Designing a helical minibinder against UPF0147 protein ENF51_00280

How can a small helical protein cover a surface where exposed hydrophobic side chains lie among charged ones? This site on UPF0147 protein ENF51_00280 mixes a tryptophan and isoleucines with several acidic residues and an arginine. Burying the nonpolar groups is generally favorable, but the neighboring charges then need either a partner or continued access to water.

Target sequence: MRKVVEKVVKLLEEVINDRTVPRNIREAVRRAKECLMEEGKDLAVRADEAIQILEEVSSDLNLPIYTRTQIWNAISMLEEAQNI

Starting binder, 93 residues: SAFERIKREFAELPREAKEAIREIREEGGEDIREDLDEVEDEFEREYKEFKEEIYEAKASGELSKKEYRELMAMIYKGLVKITELIMEVLREQ

Backbone model:
């Protein structure tokens, strides 16, 4: 569970640091990463909040295909990790 | 159950997408990028319809939280596989 969050955070950082990704998208992905890292909340709550942001980002028409793939991969990992 | 029904309905879609993309790869031609864009759009629309069905089943109480998350993970993993294959074909061009 914590290992999955660490992997997702690293994946999101790749998007955040990719200058070919539009700035508004990078900022939104940073917010999702910050939600995941907020230690004051239950992990399931943090994951759900991050997924909501990432789903909105993934609907942007201007995303490159590889960025959509990264975001969808992050979402799938978070959904799977919450399976109790 | 709604879970088993949706899972069964979705089962063929990843294979259909792979076959469509491989057919474009084998045929080749000047329009390969346009053909891949069309396939991506088609399957993304189909996956969106399944996402909507999953949302509705969850809202109506037909899916547990665990079942909902499993189906959503399945959808996004499927999308990843489609785009990864498309990117692989594009690298060959």
């Amino acid at each position: 569970m914590r290992k999955v969050v660490e992997k997702v955070v690293k994946l999101l950082e790749e998007v955040i640091n990719d200058r070919t990704v539009p700035r508004n998208i990078r900022e939104a992905v940073r917010r999702a990463k910050e939600c995941l890292m907020e230690e004051g909340k239950d992990l399931a709550v943090r994951a759900d909040e991050a997924i909501q942001i990432l789903e909105e980002v993934s609907s942007d028409l201007n995303l490159p295909i590889y960025t959509r793939t990264q975001i969808w991969n992050a979402i799938s990992m978070l959904e799977e990790a919450q399976n109790i | 159950s709604a879970f088993e029904r949706i899972k069964r309905e979705f089962a063929e879609l990843p294979r259909e997408a792979k076959e469509a993309i491989r057919e474009i790869r084998e045929e080749g031609g000047e329009d390969i990028r346009e053909d891949l864009d069309e396939v991506e759009d088609e399957f993304e629309r189909e996956y969106k319809e399944f996402k909507e069905e999953i949302y509705e089943a969850k809202a109506s109480g037909e899916l547990s939280k665990k079942e909902y998350r499993e189906l959503m993970a399945m959808i996004y993993k499927g999308l990843v596989k489609i785009t990864e294959l498309i990117m692989e074909v594009l690298r060959e061009q």

All structures and binding effects described here are inferred by computation, and none has been measured. Each mutant is made from the best design so far, called the template, and is compared with it.

1. What happens when R69Q and Y76V are made together in the binder's helix 3? Prediction: Computed binding goes down sharply, and the starting design remains the template. There, binder R69 forms a salt bridge with target D48 and a hydrogen bond to Q82. Binder Y76 hydrogen-bonds to target E55 and lies against W72, I75 and S76. The mutant cannot be placed reliably on the target. Valine probably fills the ring's space poorly, although either change could be responsible.

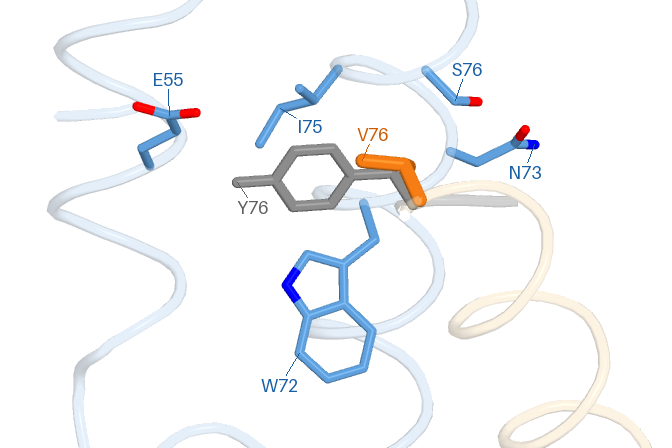
Y76V, overlaid on the template's pose, is shown near target E55, W72, I75 and S76, with the old side chain gray, the new one orange and target residues blue. Only one of the repeated predictions is pictured each time, with dashes for its possible hydrogen bonds; the text goes by what most predictions agree on, which may be fewer bonds.

2. How does the binder respond to R69M with L79W? Prediction: The pair is predicted to be severely damaging and is dropped. Methionine cannot reproduce the polar contacts of binder R69 with target D48 and Q82. Binder L79 rests on target W72, where a much larger indole ring may not fit. No dependable bound arrangement emerges, so these explanations are tentative.

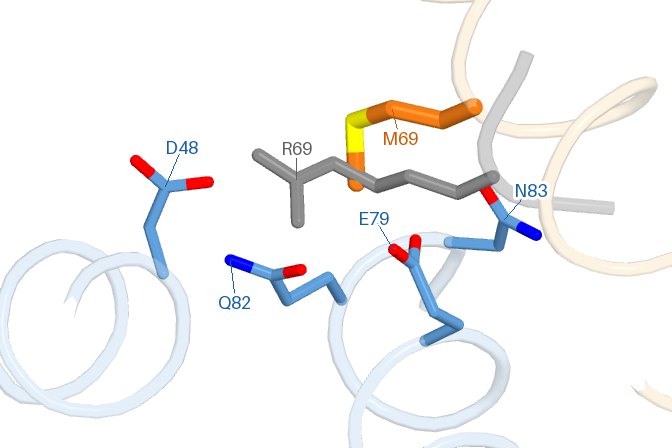
R69M is shown with target D48, E79, Q82 and N83.

3. What do E44R in helix 2 and E70A in helix 3 do? Prediction: Computed binding goes up, and this mutant becomes the template. Binder E44 forms a salt bridge with target R68 and leans on W72. The new arginine still meets W72 but puts a positive charge near R68, while binder position 70 only grazes target N83 before and after. These contacts do not explain the gain. One possibility is that removing two negative charges suits a largely acidic site.

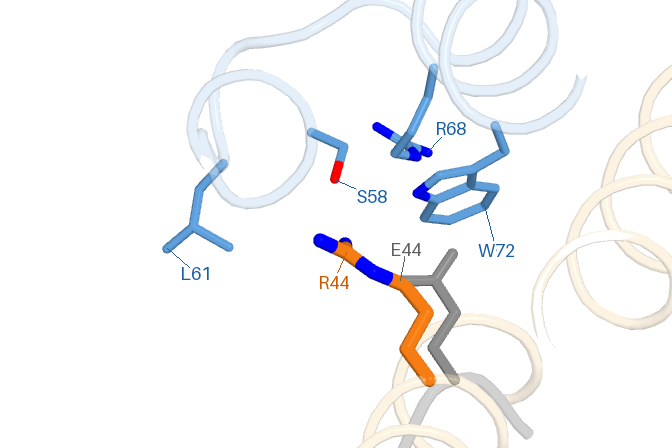
E44R is shown among target S58, L61, R68 and W72.

4. What follows from K66Y and R69H, near the start of helix 3? Prediction: The modelled interface improves, and both changes enter the template. Binder Y66 lies against target N83, as the lysine does. Binder H69 trades the arginine's bonds to target D48 and Q82 for a hydrogen bond to E79, and sits against Q82 and N83. In helix 2, binder R44 gains a hydrogen bond to the backbone of target S58, and binder K51 gains a salt bridge with target E55. The benefit may come from better seating of both helices, and cannot be assigned to either change alone.

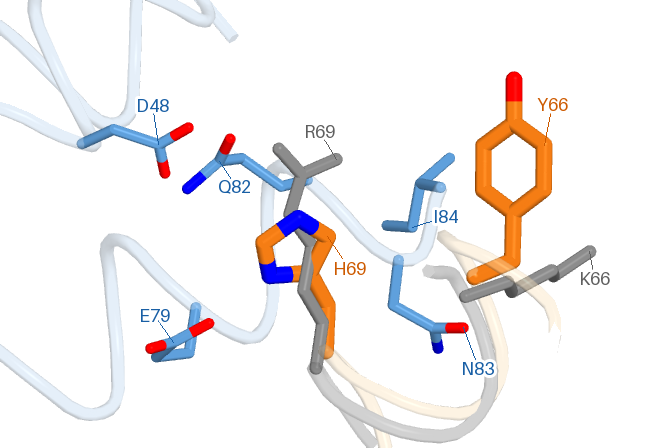
R69H and K66Y are shown with target D48, E79, Q82, N83 and I84.

5. How do H69Y and T83S, toward opposite ends of helix 3, affect the complex? Prediction: They are predicted to be strongly deleterious, so the template stands. Binder Y69 still touches target Q82 and N83 but lacks histidine's hydrogen bond to E79. Binder S83 keeps threonine's contacts with target I65 and W72 and its hydrogen bond to T69. Binder E40 now meets target I65, while the links from binder R44 to target S58 and from binder K51 to target E55 disappear, suggesting a less favorable seating.

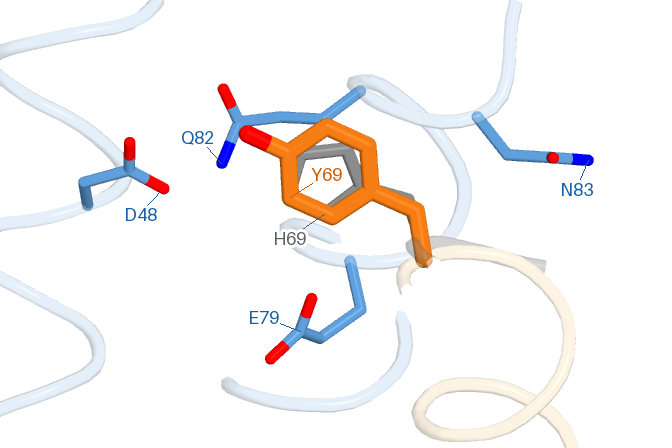
H69Y is shown beside target D48, E79, Q82 and N83.

6. What is the effect of Y66Q with E84T? Prediction: The pair is predicted to be neutral and is not carried forward. Glutamine at binder position 66 takes over the tyrosine's contact with target N83, which suggests that an aromatic ring is unnecessary there. Binder position 84 only brushes target T69, whether it is glutamate or threonine.

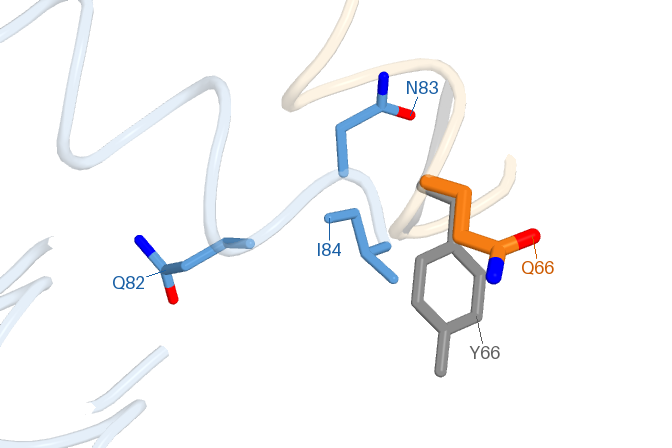
Y66Q is shown with target Q82, N83 and I84.

7. What if Y66Q is paired with E34Q in helix 2? Prediction: Computed binding stays about level, and the template is kept. Binder position 34 has no consistent contact with the target as either acid or amide. In this model binder Q66 also loses steady contact with target N83, so that interaction seems to contribute little.

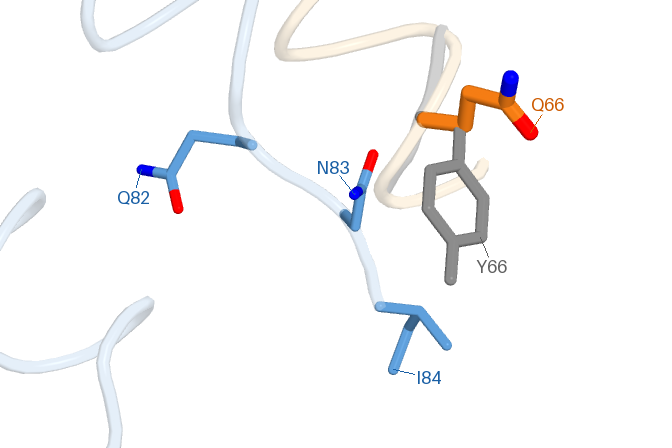
Target Q82, N83 and I84 are drawn around Y66Q.

8. How does helix 3 take Y68F and K77G? Prediction: The changes are predicted to be tolerated, without displacing the template. Binder Y68 only skims target E79, and phenylalanine makes no lasting contact. Glycine removes the salt bridge from binder K77 to target E80 and just reaches target S76. Meanwhile, the backbone of binder A73 gains a hydrogen bond to that serine. This may offset the loss, or the salt bridge may be worth little.

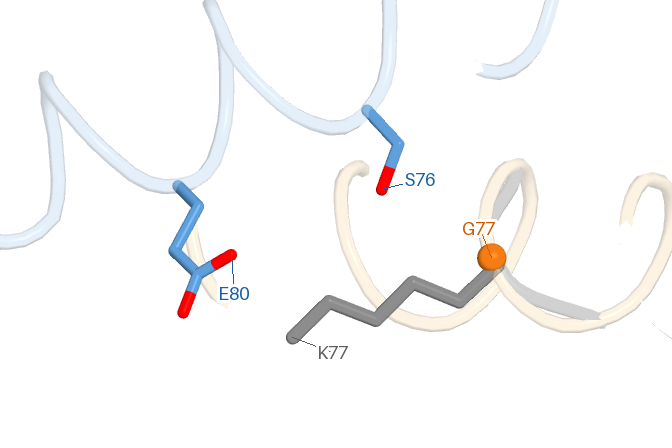
K77G is shown with target S76 and E80.

9. What comes of E40R and K51Y, both in helix 2? Prediction: The modelled interface deteriorates greatly, and neither change is kept. In the template, binder E40 pairs with target R68, and binder K51 with target E55. Arginine would face a like charge, and tyrosine has no positive charge to offer. Disrupting both salt bridges is a plausible cause, but the mutant's position is too uncertain to show its contacts.

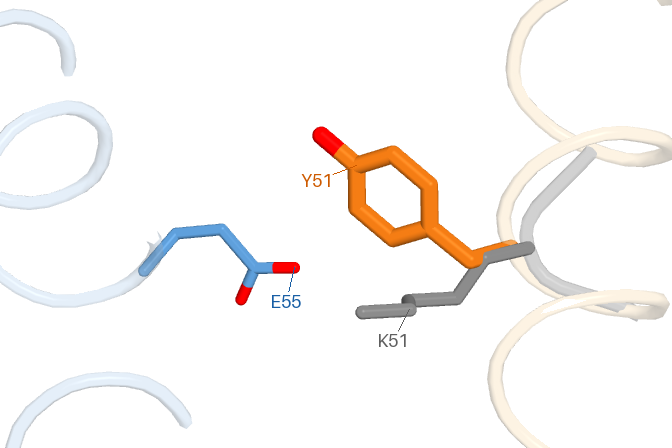
K51Y is superimposed on the template's pose beside target E55.

10. What results from combining K51M with T83R? Prediction: Computed binding goes down steeply, leaving the template in place. Methionine removes the charge that binder K51 presents to target E55. Binder T83 nestles against target I65 and W72 and hydrogen-bonds to T69, in a spot where a long, charged arginine is probably hard to accommodate. The mutant yields no trustworthy complex, and the two effects cannot be separated.

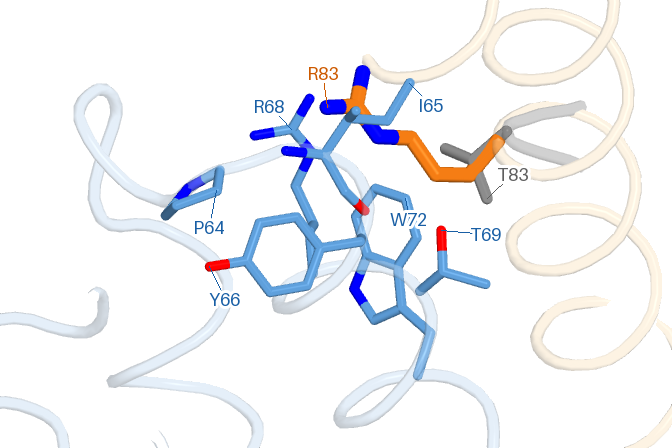
T83R is laid onto the template's pose among target P64, I65, Y66, R68, T69 and W72.

11. How does a mutant carrying K51E and Y68V fare? Prediction: This combination is predicted to be highly damaging and is set aside. Reversing the charge of binder K51 would turn attraction to target E55 into repulsion. Binder Y68 hardly touches target E79, but valine is smaller and less suited to a helix, so it might disturb the binder's own fold. With no reliable placement for the mutant, both ideas remain inferences.

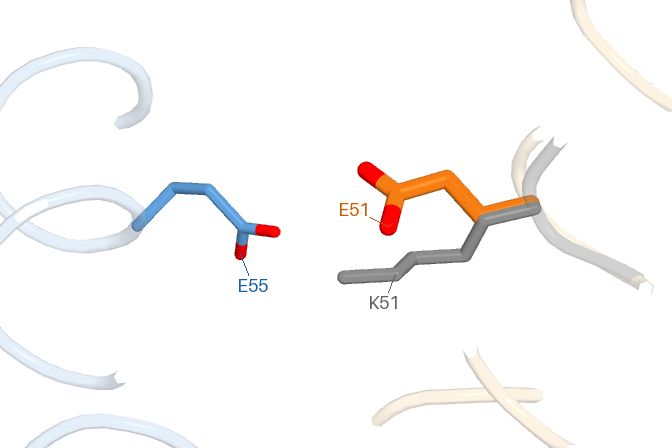
K51E is overlaid on the template's pose next to target E55.

12. What happens when E40Y accompanies Y66Q? Prediction: Computed binding goes down, and the template is unchanged. Binder Y40 replaces the salt bridge to target R68 with a hydrogen bond, and rests on R68 and W72. Binder Q66 lightly touches target N83 and I84. The bonds from binder R44 to target S58 and from binder K51 to target E55 are lost. Since Y66Q is tolerated in other pairings, E40Y is the likelier cause: added packing seems not to make up for the missing charge.

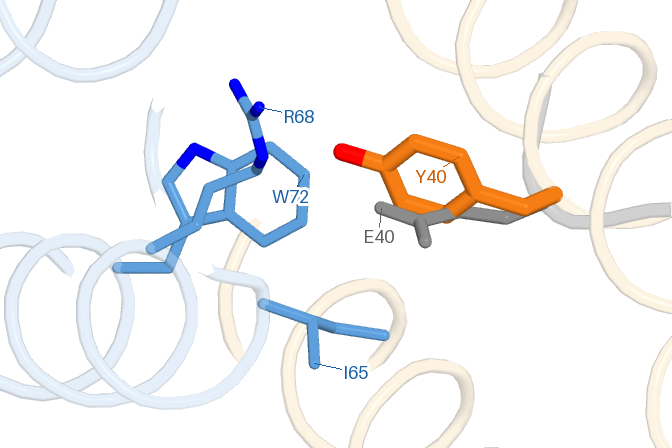
E40Y is shown with target I65, R68 and W72.

13. What does Y66Q do alongside E19A in helix 1? Prediction: The effect on binding is predicted to be neutral, and neither change is adopted. Binder position 19 makes no steady target contact in either form. Binder Q66 swaps the tyrosine's contact with target N83 for a hydrogen bond to the backbone of target I84. The salt bridge from binder K51 to target E55 is absent here, so losing that bridge is not always costly, at least while the lysine remains.

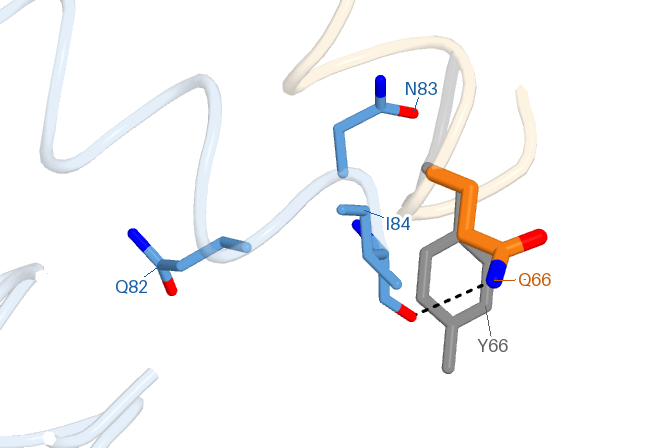
Y66Q is drawn alongside target Q82, N83 and I84.

14. How do R44W and K51E together affect the interface? Prediction: The modelled interface deteriorates markedly, and the mutant is discarded. Binder W44 still lies on target W72 but loses arginine's hydrogen bond to the S58 backbone. Binder E51 now sits close to target E55, acid facing acid. Repulsion would account for both mutants containing K51E, though the bulky tryptophan may add to the cost.

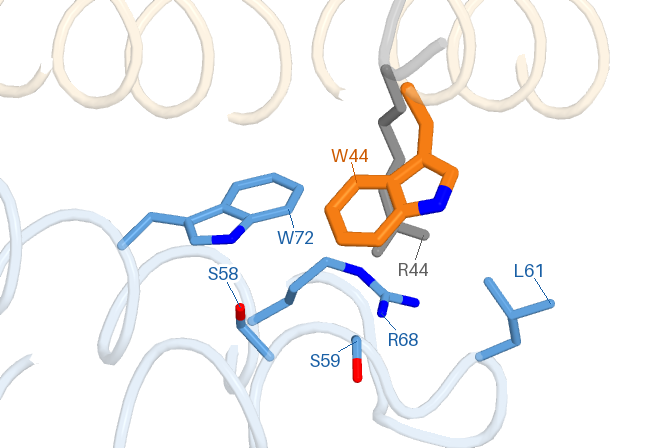
R44W is shown among target S58, S59, L61, R68 and W72.

15. What is the outcome of E40A with M72I? Prediction: The pair is predicted to be very deleterious, and the template holds. Alanine at binder position 40 loses the salt bridge with target R68 and finds no other steady partner. Binder R44 also loses its hydrogen bond to target S58. In helix 3, binder I72 contacts target E79 as methionine does. The missing carboxylate is the more evident suspect, but isoleucine's branched shape could matter too.

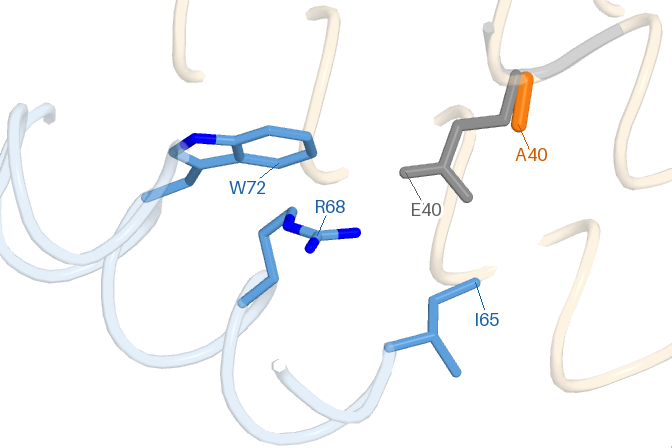
E40A is shown near target I65, R68 and W72.

16. What do T83Y and I86Y do toward the end of helix 3? Prediction: Computed binding goes down a long way, so neither is retained. Binder Y83 still meets target I65 and W72 but lacks the hydrogen bond to T69, and binder Y86 keeps isoleucine's contact with target I65. Binder A73 gains a backbone hydrogen bond to target S76, and binder V80 reaches target T69. However, binder R44 loses both target S58 and W72, as though the larger rings push helix 2 away.

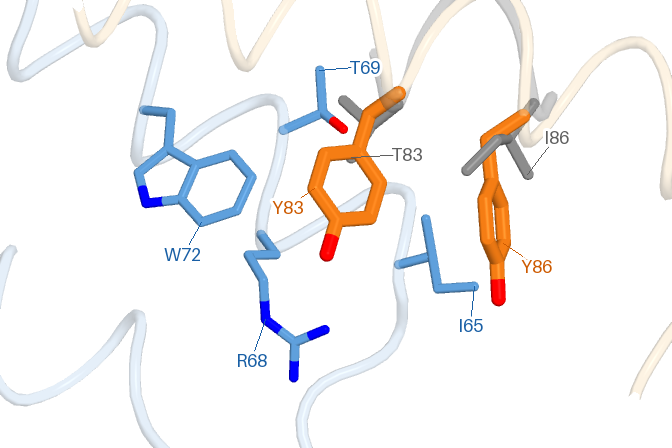
T83Y and I86Y are shown with target I65, R68, T69 and W72.

17. How does the binder respond to R44Q with Y76F? Prediction: The changes are predicted to be tolerated, and the template stays. Binder Q44 remains against target W72 without the hydrogen bond to S58. Binder F76 loses the hydrogen bond to target E55 but preserves the ring's contacts with E55, W72, I75 and S76. Neither hydrogen bond appears essential. Set beside the mutant containing Y76V, this suggests that the ring matters more than its hydroxyl.

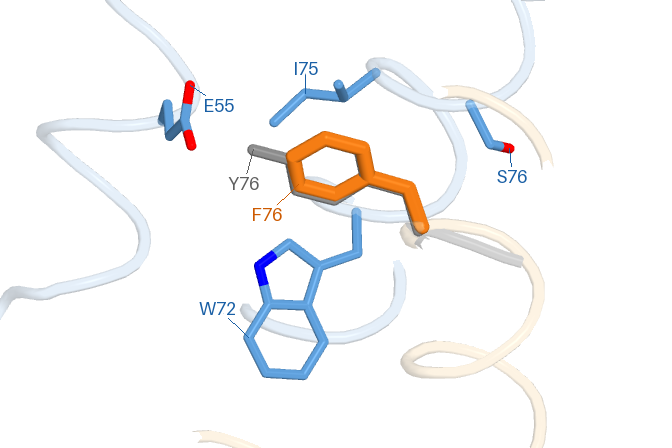
Y76F is shown with target E55, W72, I75 and S76.

The best design overall is mutant 4, which carries E44R, K66Y, R69H and E70A. It is predicted to bind better than the starting design, and its interface is modelled with confidence.

Final sequence: SAFERIKREFAELPREAKEAIREIREEGGEDIREDLDEVEDEFRREYKEFKEEIYEAKASGELSKYEYHALMAMIYKGLVKITELIMEVLREQ

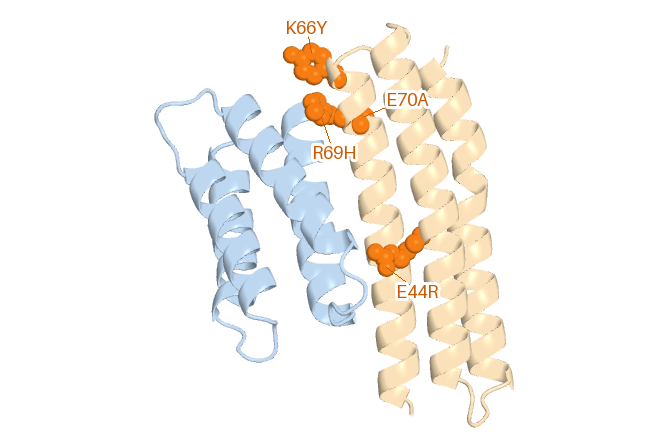
The whole final complex is shown with the target pale blue, the binder pale orange and the side chains that differ from the start as orange spheres.

What does this target want from a binder? The predictions favor a helix 3 that lays a largely nonpolar stripe along the target. An aromatic ring at binder position 76, either tyrosine or phenylalanine, joins L79 and V80 around target W72. Binder T83, I86 and M87 cover target I65, with the compact threonine also hydrogen-bonding to target T69. At the other end, binder M72 and A73 rest on target E79, and histidine is the favored residue at binder position 69.

On helix 2, the predictions favor complementary charges: an acid at binder position 40 facing target R68, and a lysine at binder position 51 facing target E55. Binder position 44 can meet target W72 with arginine or glutamine, and binder positions 19, 34, 66, 77 and 84 appear more forgiving.

Because the changes all come in pairs, advice on any single position is an inference. With that limit, the predictions argue against removing or reversing the charges at binder positions 40 and 51, shrinking the ring at 76, replacing H69 or T83, and crowding the area around target I65 and W72 with bulkier side chains.